# Antibody Fv variants against a Thermoplasmata winged helix-turn-helix protein

Target, a winged helix-turn-helix domain-containing protein from Thermoplasmata: MDVSRMFGESAGKVWNYLMERGPSSERKLRRKTKLEEREFFGAVGWLAREDKIAKERNIYMIGKTNLTWEIGSRAGKVWKALSIWGELSEDELSNLLDMERREVLSALGWLAREDKVEFVNNRWRLKEIIE

Starting Fv: VH: QVQLVQSGAEVKKPGSSVKVSCKASGGISRRNAINWVRQAPGQGLEWMGGINIYNGVTNYAQKFQGRVTITADKSTSTAYMELSSLRSEDTAVYYCARKTSSGSSSIYAMGVWGQGTTVTVSS VL: QSVLTQPPSASGTPGQRVTISCSGSSSNIGALGVNWYQQLPGTAPKLLIYDNNKRPSGVPDRFSGSKSGTSASLAISGLQSEDEADYYCAALDDSLFELVFGGGIKLTVL

Folding the sequences together gives this model.
Amino acid sequence: MDVSRMFGESAGKVWNYLMERGPSSERKLRRKTKLEEREFFGAVGWLAREDKIAKERNIYMIGKTNLTWEIGSRAGKVWKALSIWGELSEDELSNLLDMERREVLSALGWLAREDKVEFVNNRWRLKEIIE
Amino acid sequence: QVQLVQSGAEVKKPGSSVKVSCKASGGISRRNAINWVRQAPGQGLEWMGGINIYNGVTNYAQKFQGRVTITADKSTSTAYMELSSLRSEDTAVYYCARKTSSGSSSIYAMGVWGQGTTVTVSS
Amino acid sequence: QSVLTQPPSASGTPGQRVTISCSGSSSNIGALGVNWYQQLPGTAPKLLIYDNNKRPSGVPDRFSGSKSGTSASLAISGLQSEDEADYYCAALDDSLFELVFGGGIKLTVL
């Protein structure tokens, strides 16, 4: 599965909706973009890494992100887990890191935007460097 | 093909330390940590800790926290395990192990093992 | 005491099917995958089963694994004399954040 296609395209849908309709709730965004949980929360993490989305309470909006501490720090924990344990499913990451699935997904979206992770056979792993 | 080659057997006195090396041939991977597992004579397997050689991230078993130090030299693809304040019960074979390069999707599926390093602690 | 519990020994005769058990908890087997290792006398452990029931290349299909709740089983059908070895289950424990092993089970082929 191509992570850029999964999250990058979903990020575009979320971005376009917010550009056209303004600040919107999570429920409205998911309904109107027709994104499932993985796609939506991954898209949020992706856009946060790009410094393009902000959140106040349960309302998302275009703007300089205020999610770096929340999503960026969780991304660091996921990256560390993958560095030591290798390949992990979303449920395994959630259990290991004591994180809600949506939090894991946004952390993965952040890492995916940094081109650090890939998704294979329902598991996440660090991308290889070819020397 | 990945191979793990460990340093040779050691005989140590109580109170000293030992440093065992594990050289990975066949390339370095961001995905694959080197794990240290020991086995006392007639006993079971015991995980000690691990390190990702590429980025230096470590994790230690609580039992060995404070006595074990795991390090790596990326330029030589080598991991090291140093155990301090040795006691007779630290007499064991020490293995390094890691995942195969690809095809495995399991947590801690260690498909590649070093030959083992016998450490004997006696007075 | 091992975090994962295995009986200390088992036996069978050539051609038999034997089942080796492993008991854990909700923080390891219940939440995460189980791996199995075979250790022949005087050798390093060899990965036999990963992710509960998957075999690495080169492992015969007479070895199979399963998991139910917080327990796991390794089954060996068509038992052969060369299957005489120690067998370990292993899992990641999400409470300890450590890899844990069973105590090992010595399988004797009569």

Binder residues carry H: for the heavy chain or L: for the light chain, and target residues have no prefix. Numbering runs sequentially along each chain and follows no antibody scheme.

The site spans a helix bearing Trp79, Lys80, Ser83, Ile84 and Trp85, a loop from Gly86 to Leu88, and helical residues Glu92, Asn95 and Leu96. Strands add Glu118, Arg123, Arg125 and Leu126, followed by a tail containing Glu128 and Ile129. At the start, CDR-H2 lies along the Trp79 helix, CDR-H1 meets the strands and tail, and CDR-H3 and the light chain cover the surface around Trp85, Glu92 and Leu96.

All structures and binding outcomes here are computed, with no experiment behind them. Each step mutates the parent, the best design up to that point.

## Step 1: H:Gly50Arg + H:Asn55Gly

In CDR-H2, H:Gly50 only grazes Ile84, while H:Asn55 rests on Trp79 and hydrogen-bonds to Ser83. The double mutant is predicted to bind far more weakly and is dropped. It has no reliable bound model. Arginine may not fit where glycine sits, and removing the asparagine side chain may also cost something, but the two effects cannot be separated.

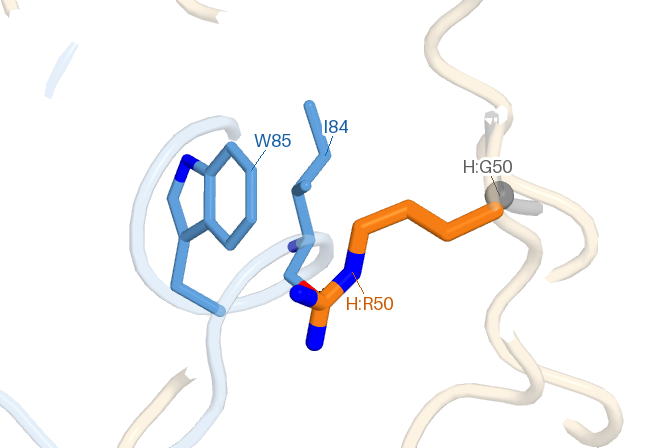
H:Gly50Arg beside Ile84 and Trp85, with the old residue in gray, the new side chain in orange and target residues in blue. Only one of the repeated predictions is pictured each time, with dashes for its possible hydrogen bonds; some don't hold up in repeat predictions, and the text doesn't count them.

## Step 2: H:Ser104Ala + L:Leu92Asp

H:Ser104 in CDR-H3 makes marginal contact with Glu87, and L:Leu92 in CDR-L3 lies against Trp85 and Leu96. Computed binding goes down sharply, so the parent stays. The variant cannot be placed on the target with confidence. The likelier cause is the aspartate, since a carboxylate gives up water at great cost beside nonpolar side chains, though neither mutation is tested alone.

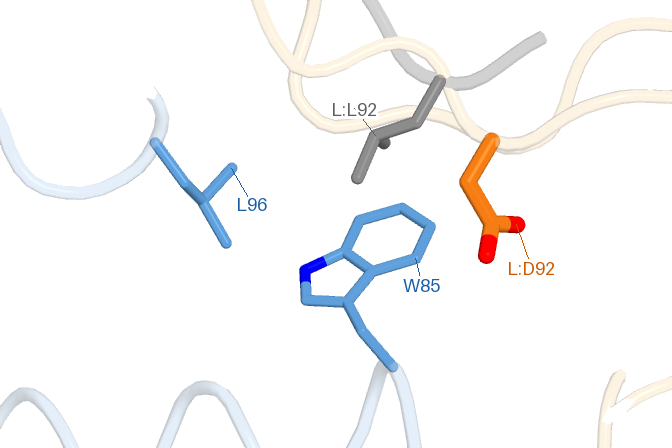
L:Leu92Asp with target residues Trp85 and Leu96.

## Step 3: H:Asn52Asp + H:Tyr54Phe

In CDR-H2, H:Asn52 sits against Ser83 and hydrogen-bonds to its backbone, while H:Tyr54 touches Ile129. The pair ranks far worse and is discarded. Its binding geometry is uncertain. Aspartate keeps the shape of asparagine but trades a hydrogen-bond donor for a negative charge, which may be unwelcome near backbone carbonyls. Loss of the tyrosine hydroxyl could also contribute.

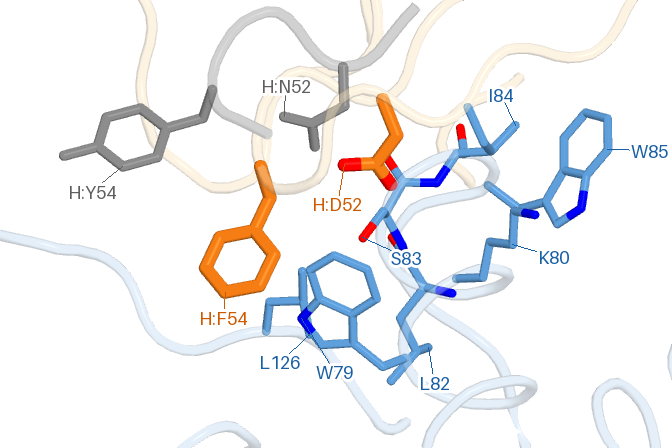
H:Asn52Asp + H:Tyr54Phe laid onto the parent's pose, near Trp79, Ser83, Ile84 and Leu126.

## Step 4: H:Asn52Thr

The same asparagine, with its bond to the Ser83 backbone, now changes alone. Threonine is expected to reduce affinity greatly and is not kept. No dependable pose emerges. Its shorter, β-branched side chain may fit poorly against Ser83 or alter the shape of the binder loop.

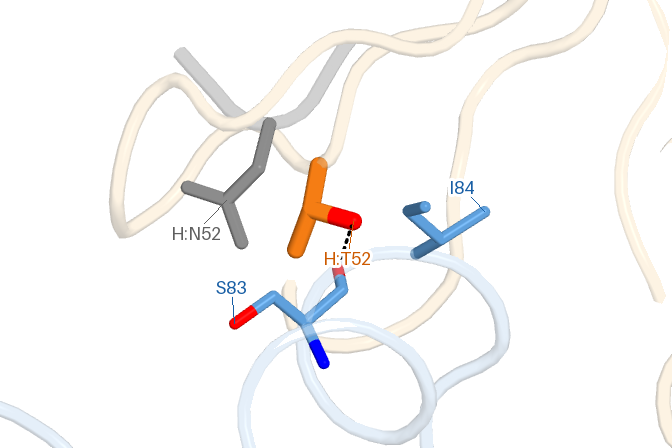
H:Asn52Thr next to Ser83 and Ile84.

## Step 5: H:Asn52His

Histidine next replaces H:Asn52 opposite Ser83. This variant ranks about level with the parent, which is retained. H:His52 still lies against Ser83 but lacks the backbone hydrogen bond, and H:Ile107 loses contact with Glu92. The bond therefore seems dispensable. Asparagine and histidine are both planar at the tip, usually neutral and unbranched at the β-carbon, which may be what the position prefers.

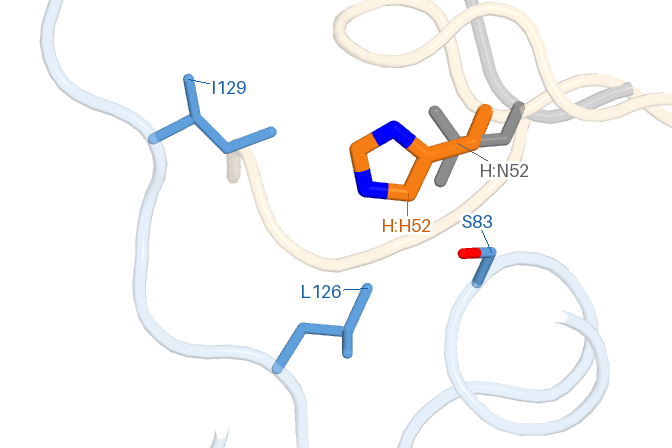
H:Asn52His with Ser83, Leu126 and Ile129.

## Step 6: L:Asp94Ser

L:Asp94 in CDR-L3 contacts Asn95 and Leu96. With serine there, the Fv is predicted to bind far more tightly and becomes the parent. L:Ser94 keeps the Leu96 contact, and elsewhere H:Lys99 gains a salt bridge to Glu87. A small neutral side chain is probably easier to accommodate beside leucine than a carboxylate, and the new bridge may add to the gain.

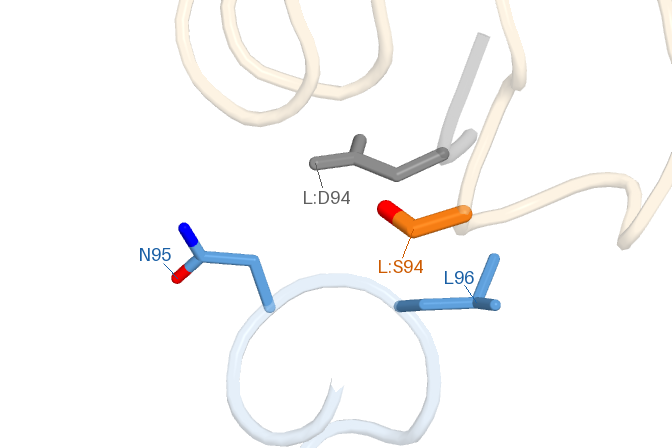
L:Asp94Ser beside Asn95 and Leu96.

## Step 7: H:Ile51Gln

H:Ile51 in CDR-H2 has no consistent contact with the target. Computed binding is essentially unchanged, and isoleucine stays. The glutamine just brushes Ile84. Elsewhere, H:Tyr108 picks up contact with Trp85, H:Ile107 leaves Leu88 and Glu92, and L:Asp51 comes near the like-charged Glu92. These shifts appear either minor or mutually offsetting.

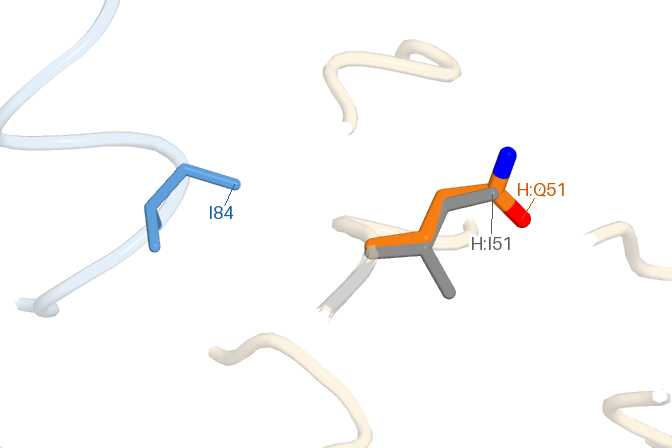
H:Ile51Gln and target residue Ile84.

## Step 8: H:Ile107Asn + L:Leu32Phe

H:Ile107 in CDR-H3 lies against Glu87, Leu88 and Glu92, and L:Leu32 in CDR-L1 against Glu92 and Leu96. Together the mutations are expected to enhance affinity, and both are carried forward. H:Asn107 now contacts Trp85, L:Phe32 keeps both of the leucine's partners, and the salt bridge from H:Lys99 to Glu87 disappears. Removing a nonpolar side chain from between glutamates may help, as may a broader ring over Leu96, but the credit belongs to the pair.

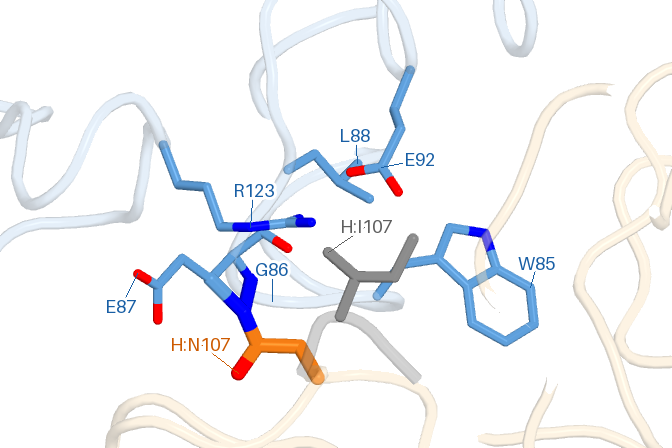
H:Ile107Asn among Trp85, Glu87, Leu88, Glu92 and Arg123.

## Step 9: H:Asn55Glu

H:Asn55 still rests on Trp79 and hydrogen-bonds to Ser83. Glutamate leaves predicted affinity about where it is, so the parent stands. The Trp79 contact survives without the Ser83 bond, while H:Arg30 gains contact with Leu126 and a hydrogen bond to the Lys127 backbone. Either the Ser83 bond is worth little or these additions make up for it.

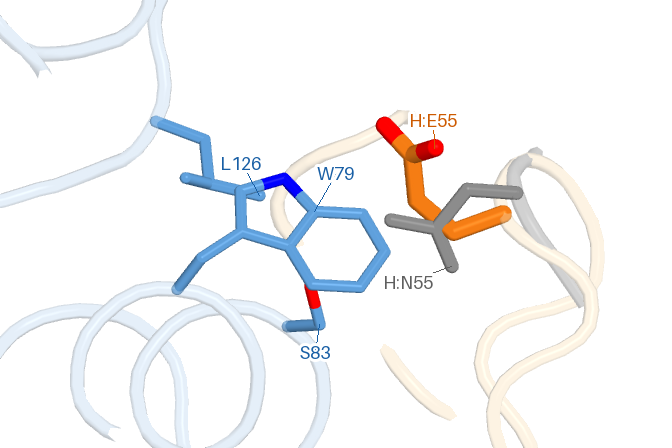
H:Asn55Glu with Trp79, Ser83 and Leu126.

## Step 10: H:Arg30Tyr + L:Gly33His

In this parent, H:Arg30 in CDR-H1 only skims Glu128 and Ile129, and L:Gly33 in CDR-L1 just reaches Glu92. The variant ranks much the same and is not adopted. H:Tyr30 hydrogen-bonds to Trp79 and lies against Leu126 and Ile129, while L:His33 lightly touches Glu92 and Arg123. The added contacts do not explain the flat result.

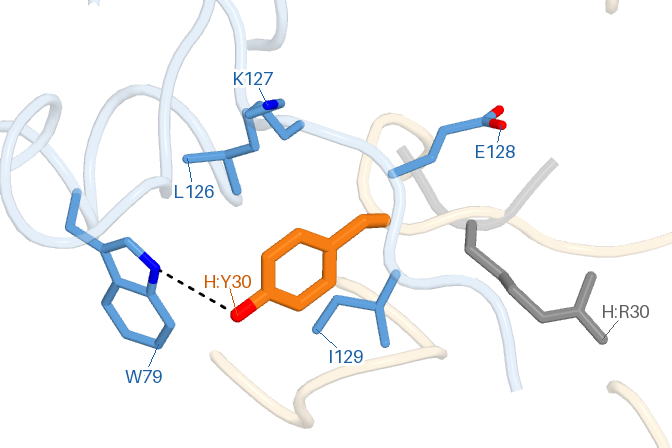
H:Arg30Tyr near Trp79 and the stretch from Leu126 to Ile129.

## Step 11: H:Asn107Ser + L:Ser94Leu

H:Asn107 sits against Trp85, and L:Ser94 against Leu96. Computed binding goes down steeply, and both parent residues are kept. H:Ser107 makes no lasting target contact, and L:Leu94 touches Asn95 instead of Leu96. L:Ala31 loses Asn95, while H:Arg30 gains Leu126. Serine may be too short to reach Trp85, or leucine bulky enough to displace the light-chain loops, and this step cannot distinguish the two.

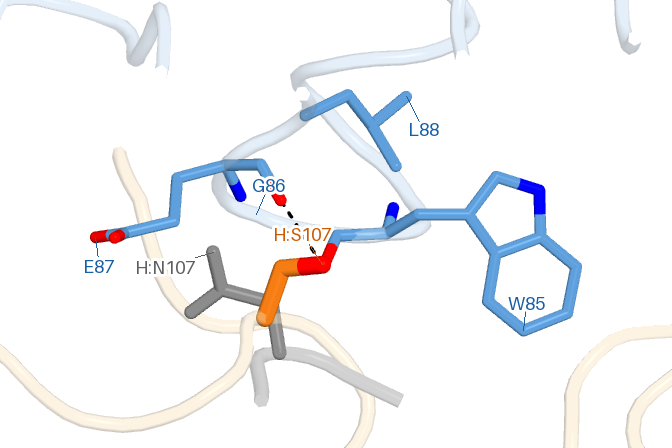
H:Asn107Ser with Trp85, Gly86, Glu87 and Leu88.

## Step 12: L:Gly33Pro + L:Phe97Gly

L:Gly33 grazes Glu92, and L:Phe97 in CDR-L3 now lies against the target's Ala81, Leu96 and Leu97. The double mutant is predicted to bind more tightly and takes over as parent. L:Pro33 only brushes Glu92 and Arg123, L:Gly97 scarcely meets Trp85 and Leu96, and L:Ser94 shifts from Leu96 to Asn95. These contacts do not account for the gain. Proline may stiffen CDR-L1, or losing the phenyl ring may let neighboring residues settle, but neither effect is isolated.

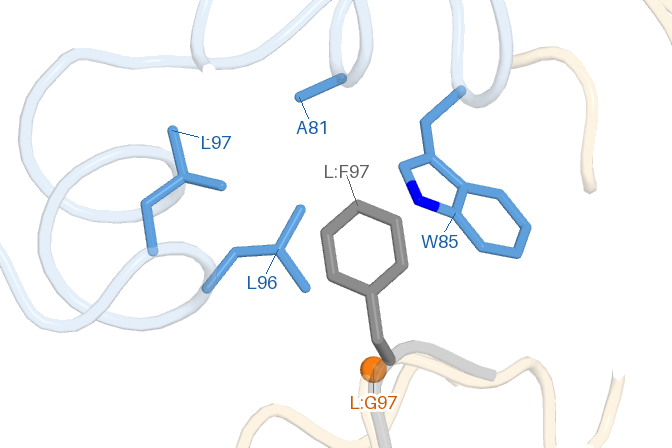
L:Phe97Gly with target residues Ala81, Trp85, Leu96 and Leu97.

## Step 13: H:Ser105Leu

H:Ser105 in CDR-H3 lies against Glu87, and their backbones share a hydrogen bond. Leucine makes no clear difference to computed binding and is left out. It retains only a glancing contact with Glu87, which suggests that the backbone bond contributes little overall.

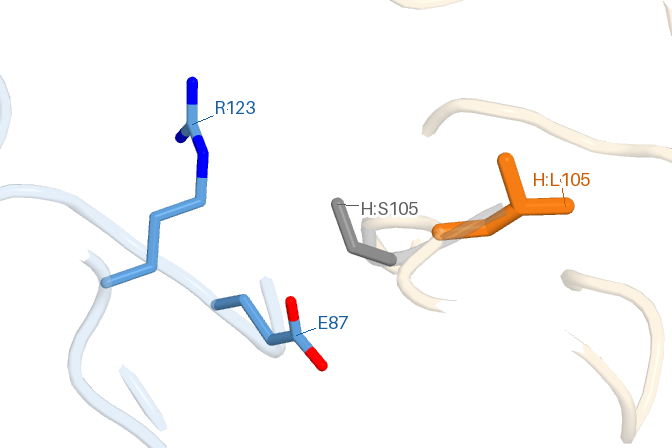
H:Ser105Leu beside Glu87 and Arg123.

## Step 14: H:Ile51Tyr

H:Ile51 marginally touches Ile84 in the current parent. The tyrosine variant ranks about equal, and the parent is unchanged. The ring likewise only grazes Ile84, while H:Tyr54 gains contact with Ile129 and the H:Arg30 backbone loses its hydrogen bond to Glu128. As with glutamine, the result suggests that this side chain lies outside the working interface.

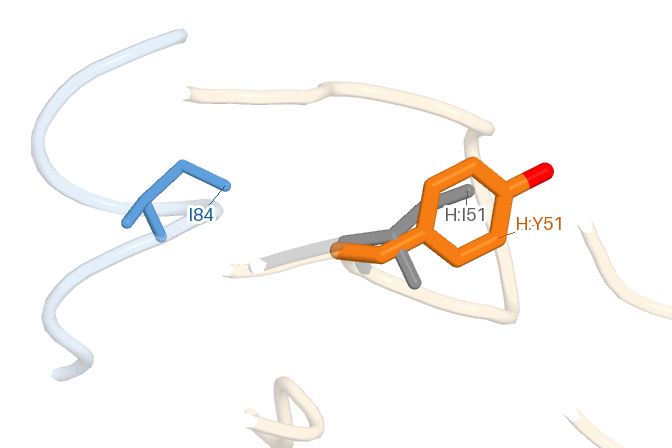
H:Ile51Tyr and target residue Ile84.

## The design with H:Ile107Asn + L:Leu32Phe + L:Gly33Pro + L:Asp94Ser + L:Phe97Gly

The best design overall comes from step 12: VH: QVQLVQSGAEVKKPGSSVKVSCKASGGISRRNAINWVRQAPGQGLEWMGGINIYNGVTNYAQKFQGRVTITADKSTSTAYMELSSLRSEDTAVYYCARKTSSGSSSNYAMGVWGQGTTVTVSS VL: QSVLTQPPSASGTPGQRVTISCSGSSSNIGAFPVNWYQQLPGTAPKLLIYDNNKRPSGVPDRFSGSKSGTSASLAISGLQSEDEADYYCAALDSSLGELVFGGGIKLTVL

It combines the mutations of steps 6, 8 and 12, ranks far better than the start, and has a confidently predicted interface.

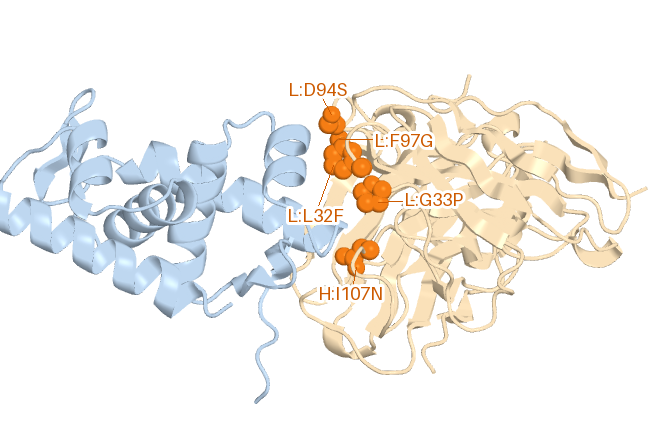
The whole final complex, with the target in pale blue, the binder in pale orange and the side chains that differ from the start as orange spheres.

## What this target wants from a binder

The predictions favor a largely nonpolar cover over Ile84 and Trp85. In the final model, H:Trp47, H:Tyr108, L:Leu92 and L:Leu99 surround Trp85, while H:Ala33, H:Val57 and H:Asn59 meet Ile84. H:Asn107 touches both target residues and hydrogen-bonds to their backbones, and L:Phe32 extends the cover to Glu92 and Leu96.

Polar contacts flank this center. Opposite Ser83, the predictions favor H:Asn52 or a histidine in its place. In CDR-H1, H:Ser29 and H:Arg30 hydrogen-bond to Glu128, and H:Arg31 forms a salt bridge with Glu118, although no step tests that bridge. On the light chain, the models prefer small, neutral L:Ser94, the only gain traced to a single mutation, and L:Pro33 paired with L:Gly97. The substitutions at H:Arg30, H:Ile51 and H:Ser105, like H:Asn55Glu, appear tolerated without predicted benefit.

The clearest residues to avoid are threonine in place of H:Asn52 and aspartate in place of L:Ser94. H:Gly50Arg, H:Asn52Asp, L:Leu92Asp, H:Asn107Ser and L:Ser94Leu are also suspect, though each is seen only in a double mutant. Overall, the predictions favor uncharged side chains that fit against Ser83, Ile84, Trp85 and Leu96 without crowding them.